Designing a minibinder for the anti-sigma-B factor antagonist

The target is the anti-sigma-B factor antagonist: MNINVDVKQNENDIQVNIAGEIDVYSAPVLREKLVPLAEQGADLRICLKDVSYMDSTGLGVFVGTFKMVKKQGGSLKLENLSERLIRLFDITGLKDIIDISAKSEGGVQ

The starting minibinder is: QNLIKKLKKFLKKLKKLKEEGDEEEEEEIEEEFTSISVDALQEVEKIIRRLERKGGSKKKLRKYKRLRKDFLKIFRKFIKLII

In silico complex, binder last:
């Protein structure tokens, strides 16, 4: 259960890069890092390029982060999701609610 | 089904907590609701895909597609409530 969270902030723009697996063991660590950022009401962009796995506990963290950002007047964008991760947001209907974008489309029709 | 009843009960509890303004307990329940709902949707989707791939009963397929729709409706109501 290894997760790396890298944060770069430039005024009201926060870039977060997450790497590893998001599951029941790492989700608390991720939540601890994301909630303070969301509370700032900043424009939060989270890159998931290096996330190899995510389950329902991970989705819960992002839903909670989205709620906090919206409450504080900021924005949340999830970027560089794999096809597998996008499908998870799609089957739950969250793709219509949270701003998400996929990795580059090499070989995808 | 029992899970639909459980989720509806959770929505009632969340509505009451939102009226009381207890954000810490509210957040904990919201995350639990999300996890349960996502797990249920993933399972239903898995069953639907299996039935479509293997040519299973059209009656079963309609049943699970309706169940998926019911779960999505509840989850959408949940999202509207918390944002």
């Amino acid at each position: 259960m290894n997760i790396n969270v890298d944060v770069k902030q430039n005024e009201n723009d926060i870039q977060v890069n997450i790497a590893g697996e998001i599951d029941v063991y790492s989700a608390p660590v991720l939540r601890e890092k994301l909630v303070p950022l969301a509370e700032q009401g900043a424009d939060l962009r989270i890159c998931l390029k290096d996330v190899s796995y995510m389950d329902s506990t991970g989705l819960g963290v992002f839903v909670g982060t989205f709620k906090m950002v919206k409450k504080q007047g900021g924005s949340l964008k999830l970027e560089n999701l794999s096809e597998r991760l996008i499908r998870l947001f799609d089957i739950t209907g969250l793709k219509d609610i949270i701003d998400i974008s996929a990795k580059s489309e090499g070989g995808v029709q | 089904q029992n899970l639909i009843k459980k989720l509806k009960k959770f929505l009632k509890k969340l509505k009451k907590l939102k009226e009381e303004g207890d954000e810490e307990e509210e957040e904990e329940i919201e995350e639990e609701f999300t996890s349960i709902s996502v797990d249920a949707l993933q399972e239903v989707e898995k069953i639907i895909r299996r039935l479509e791939r293997k040519g299973g009963s059209k009656k079963k397929l309609r049943k699970y597609k309706r169940l998926r729709k019911d779960f999505l409706k509840i989850f959408r109501k949940f999202i509207k409530l918390i944002i």

Every complex here is a computed model, and every binding outcome is a prediction rather than a measurement.

1. We begin with three swaps in the binder, E27->F, E30->V and L72->H, and get a predicted binder about as good as the start. On helix 2, E27 has no steady partner, whereas F27 lies against the target's R31, V35, G64 and M68. V30 trades a salt bridge with target K67 for nonpolar contact with K67 and V63. On helix 3, H72 gives up leucine's contact with target T92 and hydrogen-bonds to the backbone of I91. Gains and losses may cancel, and the start remains the running best.

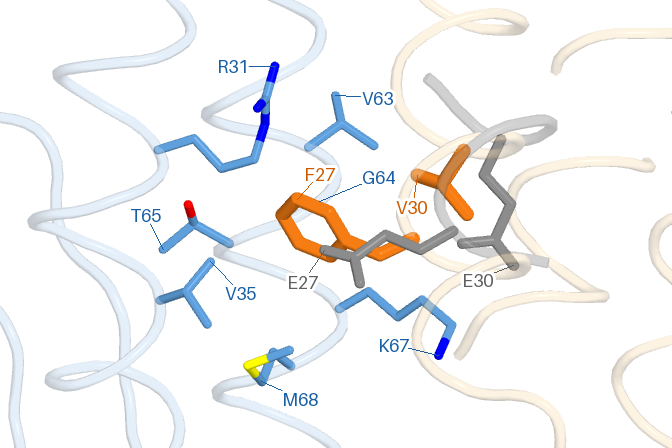
E27->F and E30->V near target R31, V35, V63, K67 and M68, with old side chains in gray, new ones in orange and target residues in blue. These views use one predicted model apiece and draw its polar contacts as dashes; the text counts only contacts that most of the models share.

2. With E31->G and S35->A, both on helix 2, the design is a comparable predicted binder. Glycine loses the salt bridge to target R31, and alanine only grazes target S56, to which serine makes a hydrogen bond. Neither polar link seems essential. We keep the starting sequence.

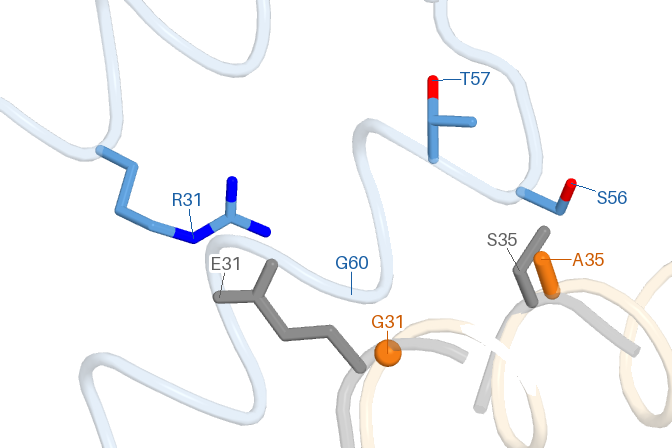
S35->A and E31->G beside target R31, S56, T57 and G60.

3. Next come E23->D, E27->Q and R49->G, and the predicted binder is no better or poorer. Binder position 23 stays free of the target, and Q27 just brushes its R31. G49 removes a positive charge from beside target R87, which ought to ease repulsion, yet no benefit shows. None of these swaps carries forward.

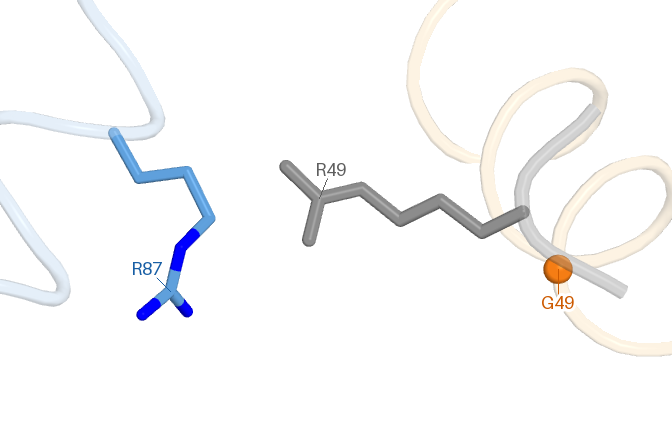
R49->G with target R87.

4. The swaps E23->H and S35->W make a poorer predicted binder. Position 23 has no lasting contact before or after. At 35, the small serine that hydrogen-bonds to target S56 becomes a bulky ring resting on target R31, V35 and G64, and the binder sits in a different pose. Tryptophan may not fit the original arrangement, so its new contacts could come at the expense of the overall fit. The running best stands.

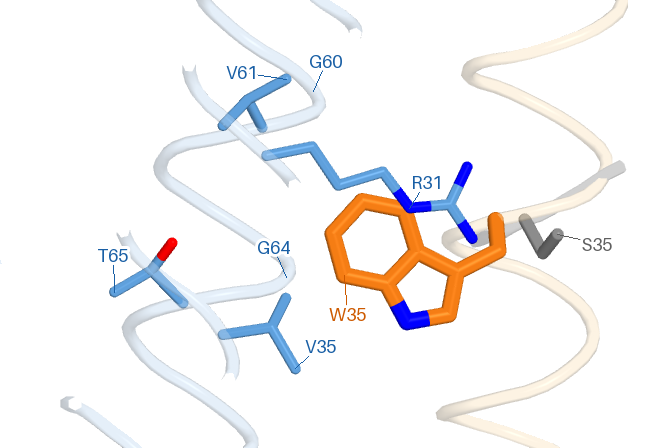
S35->W near target R31, V35 and G64, with the old binder laid onto the new pose.

5. Pairing E45->N with I83->T gives a similar predicted binder. On helix 2, asparagine leans against target I91 just as glutamate does. At the binder's tail, threonine keeps isoleucine's contact with target F66 and lets go of K67. Both positions appear to tolerate a smaller, polar side chain, but we stay with the start.

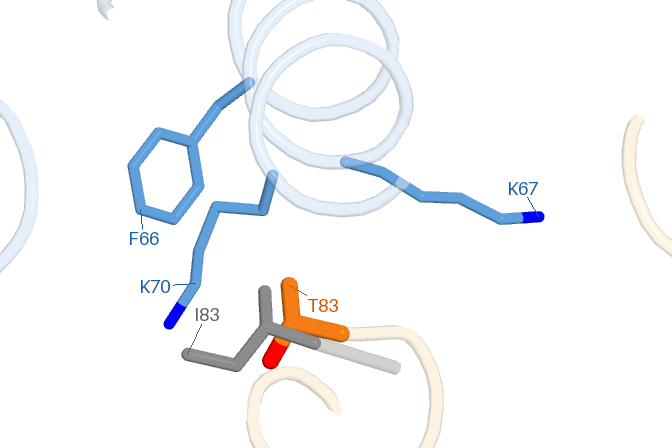
I83->T beside target F66, K67 and K70.

6. This design carries E23->A, V38->M and D39->H, and it is a poorer predicted binder. In the running best, V38 nestles among target S56, L59 and T92, D39 hydrogen-bonds to S56, and E23 has no partner. The new design cannot be placed reliably on the target, so its contacts are unknown. A long methionine might crowd the site, or histidine might lose the hydrogen bond. All three swaps are dropped.

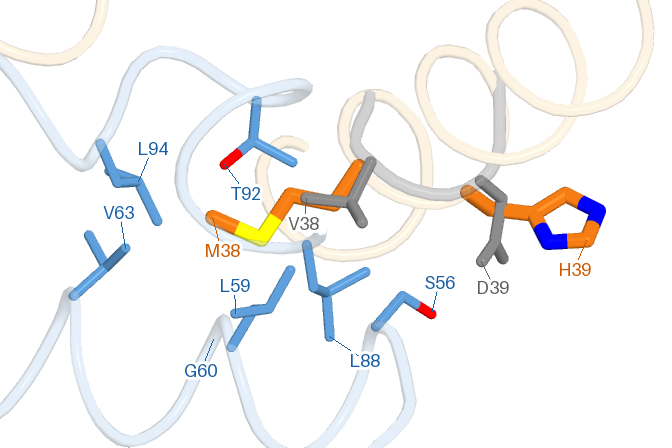
V38->M and D39->H with target S56, L59 and T92.

7. Now take E31->M and R49->F, which yield a predicted binder on a par with the running best. M31 leaves target R31 for G60, while the binder's E27 takes over the salt bridge to R31, perhaps compensating. F49 removes the like charge near target R87 but finds nothing to hold. The start is still our reference.

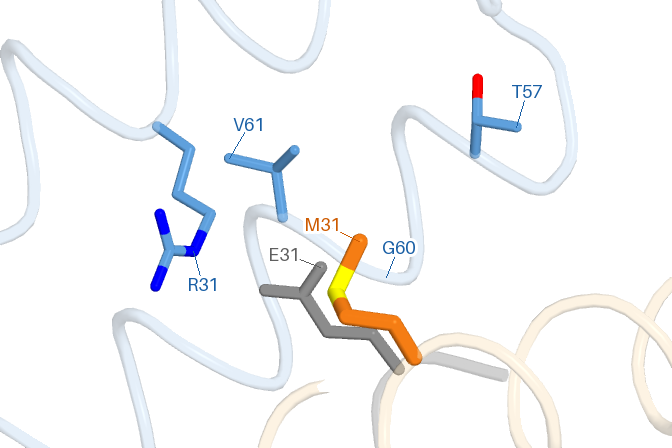
E31->M among target R31, T57, G60 and V61.

8. From D39->S, I82->V and I83->V we get a poorer predicted binder, and the swaps are discarded. Beforehand, D39 hydrogen-bonds to target S56, I82 skims target V63 and K67, and I83 rests on F66 and K67. Afterward, the modelled complex is too uncertain to read. Both designs that replace D39 have fared poorly, which suggests that its hydrogen bond matters, although neither changes it alone.

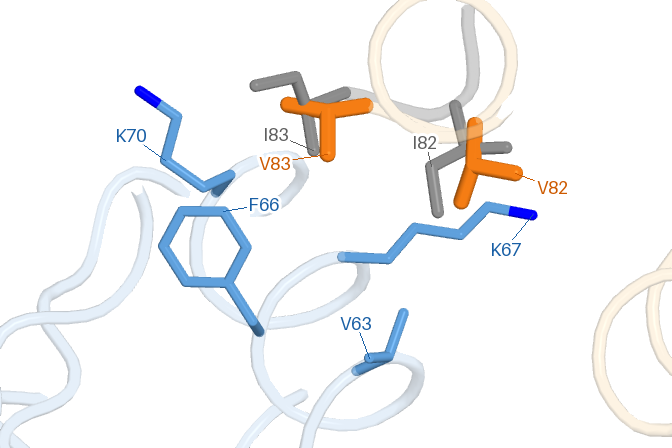
I83->V and I82->V near target V63, F66, K67 and K70.

9. Combining E31->L, T34->K and I79->L produces a far poorer predicted binder, with no dependable placement on the target. Losing E31's salt bridge is an unlikely cause, given designs 2 and 7. T34 sits against target G60, where the lack of a side chain lets helices approach closely and a long, charged lysine may not fit. On helix 3, I79 meets target L94 and I97, and leucine's different branching could spoil that fit. Either swap could be responsible, and the running best is unchanged.

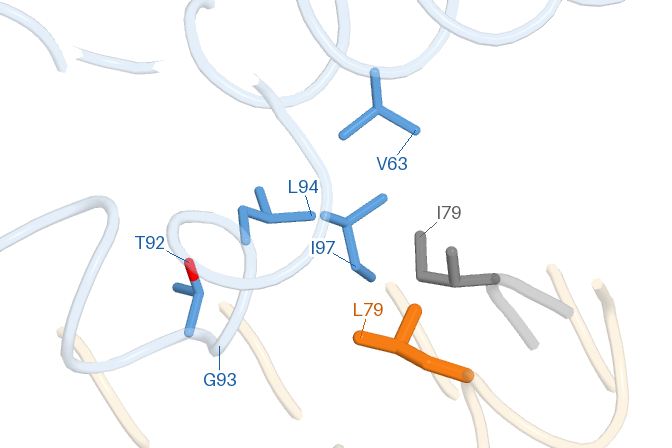
I79->L with target V63, T92, L94 and I97.

10. With E26->Q, V38->L and I79->V, we have a poorer predicted binder. Position 26 engages nothing either way, and L38 keeps valine's target neighbors, S56, L59 and T92. The shorter V79 still reaches target I97 but loses L94. Elsewhere, binder T34 parts from target G60, S35 loses its hydrogen bond, and Q42 leaves target I91 while bonding to the backbone of S56. Thinner hydrophobic packing at 79 is a plausible cause, as are these shifts along helix 2. We set the design aside.

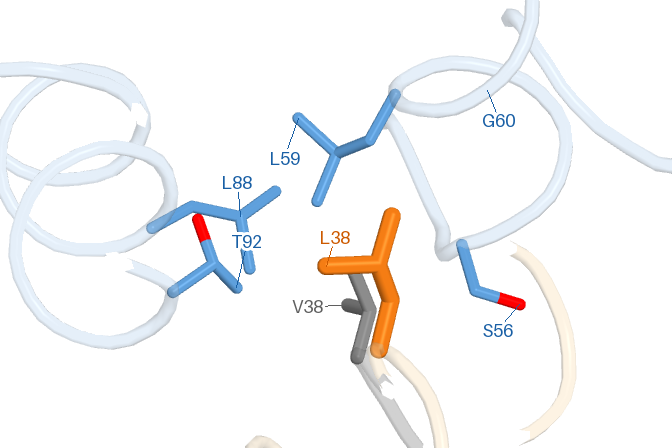
V38->L among target S56, L59, G60, L88 and T92.

11. The pair R49->E and I83->T gives an essentially equivalent predicted binder. Reversing the charge at 49 turns an unfavorable approach to target R87 into a salt bridge, and binder E45 pairs with R87 too. T83 again holds target F66 without K67. Exposed salt bridges compete with water, which may be why these bring no clear gain. Neither swap is adopted here.

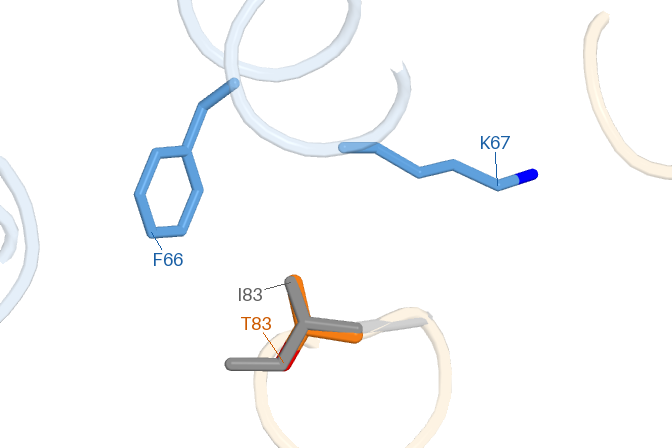
I83->T next to target F66 and K67.

12. Swapping S35->G, L72->R and I79->N leaves a far poorer predicted binder, whose position on the target is unresolved. The original L72 touches target T92, and I79 touches L94 and I97. Putting a charge and an amide against this largely nonpolar patch is probably costly. Glycine also removes the hydroxyl that bonds to target S56 and may loosen helix 2. We cannot separate these effects, and the start remains the running best.

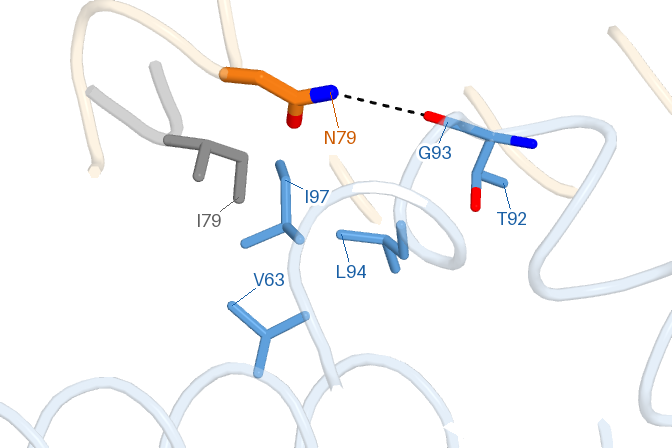
I79->N with target V63, T92, L94 and I97.

13. Together, S35->Q, Q42->I and I83->T make a better predicted binder. Q35 preserves the hydrogen bond to target S56. On helix 2, Q42 lies against target L88 and I91, whereas I42 sits between S56 and L88. T83 touches target F66 and now K70 in place of K67. The gain comes even though binder E31 loses its salt bridge, and T34 and V38 lose target G60 and T92, respectively. Since I83->T appears in two neutral designs, a hydrophobic residue beside L88 is an attractive explanation, but it is not isolated. This design becomes the running best.

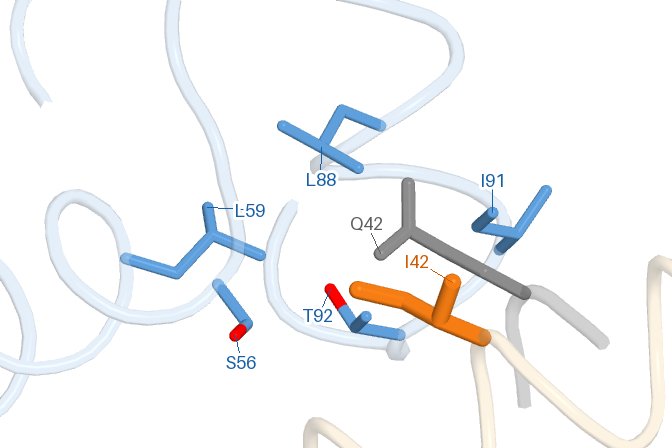
Q42->I among target S56, L59, L88, I91 and T92.

14. On that background, V38->L, E45->N and K60->A give a better predicted binder, and all three carry forward. V38 contacts target S56 and L59, while the longer L38 spans L59 and T92. N45 stays against target I91, and binder position 60 remains out of contact. Binder Q35 shifts its hydrogen bond to the backbone of target S56, and T83 picks up K67. Leucine may fill the space better beside the new I42. It also appears in the poorer design 10, so any benefit either depends on its neighbors or is outweighed there, perhaps by I79->V.

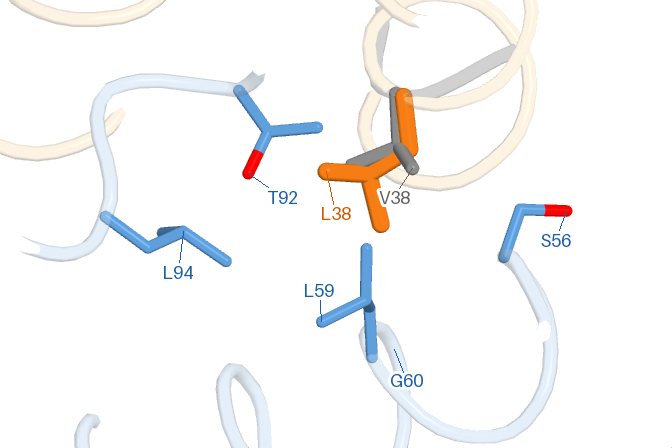
V38->L with target S56, L59, G60, T92 and L94.

15. The helix 3 swaps Y64->T and R66->Q result in much the same predicted binder as the running best. Neither position has a stable contact with the target before or after, which fits the lack of change. We continue from design 14.

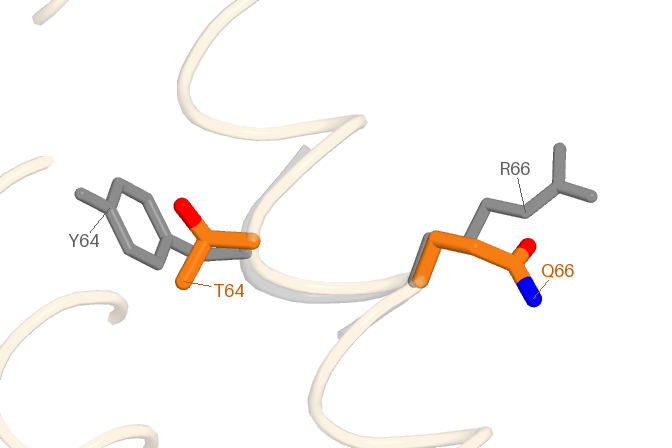
Y64->T and R66->Q, with no target residue close enough to draw.

16. With Q1->S and E23->K, the design is a better predicted binder. Position 1 is at the binder's amino terminus and 23 is on helix 2, and neither the old nor the new residues engage the target steadily. The contacts do not explain this gain. Both swaps join the running best.

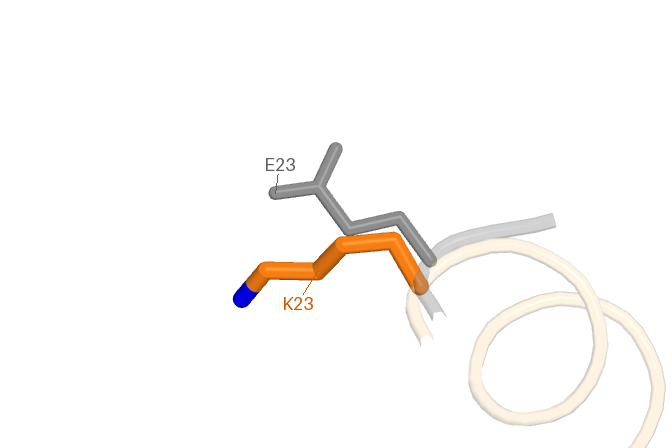
E23->K, with no target residue near enough to show.

17. The swaps E19->A and E24->K give a predicted binder about level with the running best. They sit on helices 1 and 2 and make the binder less negative, but neither position has a target partner in either form. A shift toward positive charge evidently does not guarantee a gain, and these swaps are left out.

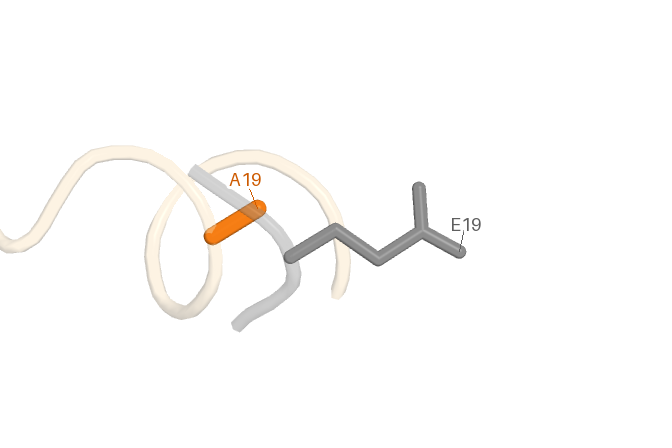
E19->A, with no target residue within drawing range.

The best overall is design 16, a far better predicted binder than the start, with a confidently modelled interface. It carries Q1->S, E23->K, S35->Q, V38->L, Q42->I, E45->N, K60->A and I83->T.

Its sequence is: SNLIKKLKKFLKKLKKLKEEGDKEEEEEIEEEFTQISLDALIEVNKIIRRLERKGGSKKALRKYKRLRKDFLKIFRKFIKLIT

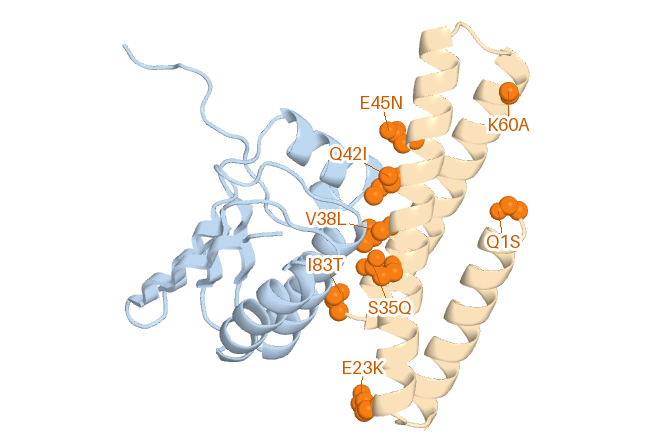
The whole final complex, with the target in pale blue, the binder in pale orange and the side chains that differ from the start as orange spheres.

So what does this target want? Because the swaps come in groups, preferences at single positions are inferences. The predictions favor a hydrophobic face shared by two binder helices. On helix 2, L38 meets target L59 and T92, L41 meets T92, and I42 meets S56, L88 and T92, so branched aliphatic side chains suit this stretch. On helix 3, F75 covers target L94, and I79 covers I97. Isoleucine looks worth keeping at 79, since every design with leucine, valine or asparagine there is a poorer predicted binder.

Around that core, the favored design is polar. Binder D39 hydrogen-bonds to target S56, while E30 and R76 form salt bridges with target K67 and D96. Modest side chains suffice at binder T34 against target V63, N45 against I91, and T83 against F66 and K70.

The predictions argue against replacing D39, and against tryptophan at 35, lysine at 34 or a polar residue at 79. They show little response to changes at binder 31 and 49, and even the best design leaves R49 near the like charge of target R87. They favor fitting the hydrophobic center and keeping the hydrogen bond beside it over perfecting the charge pairs at the rim.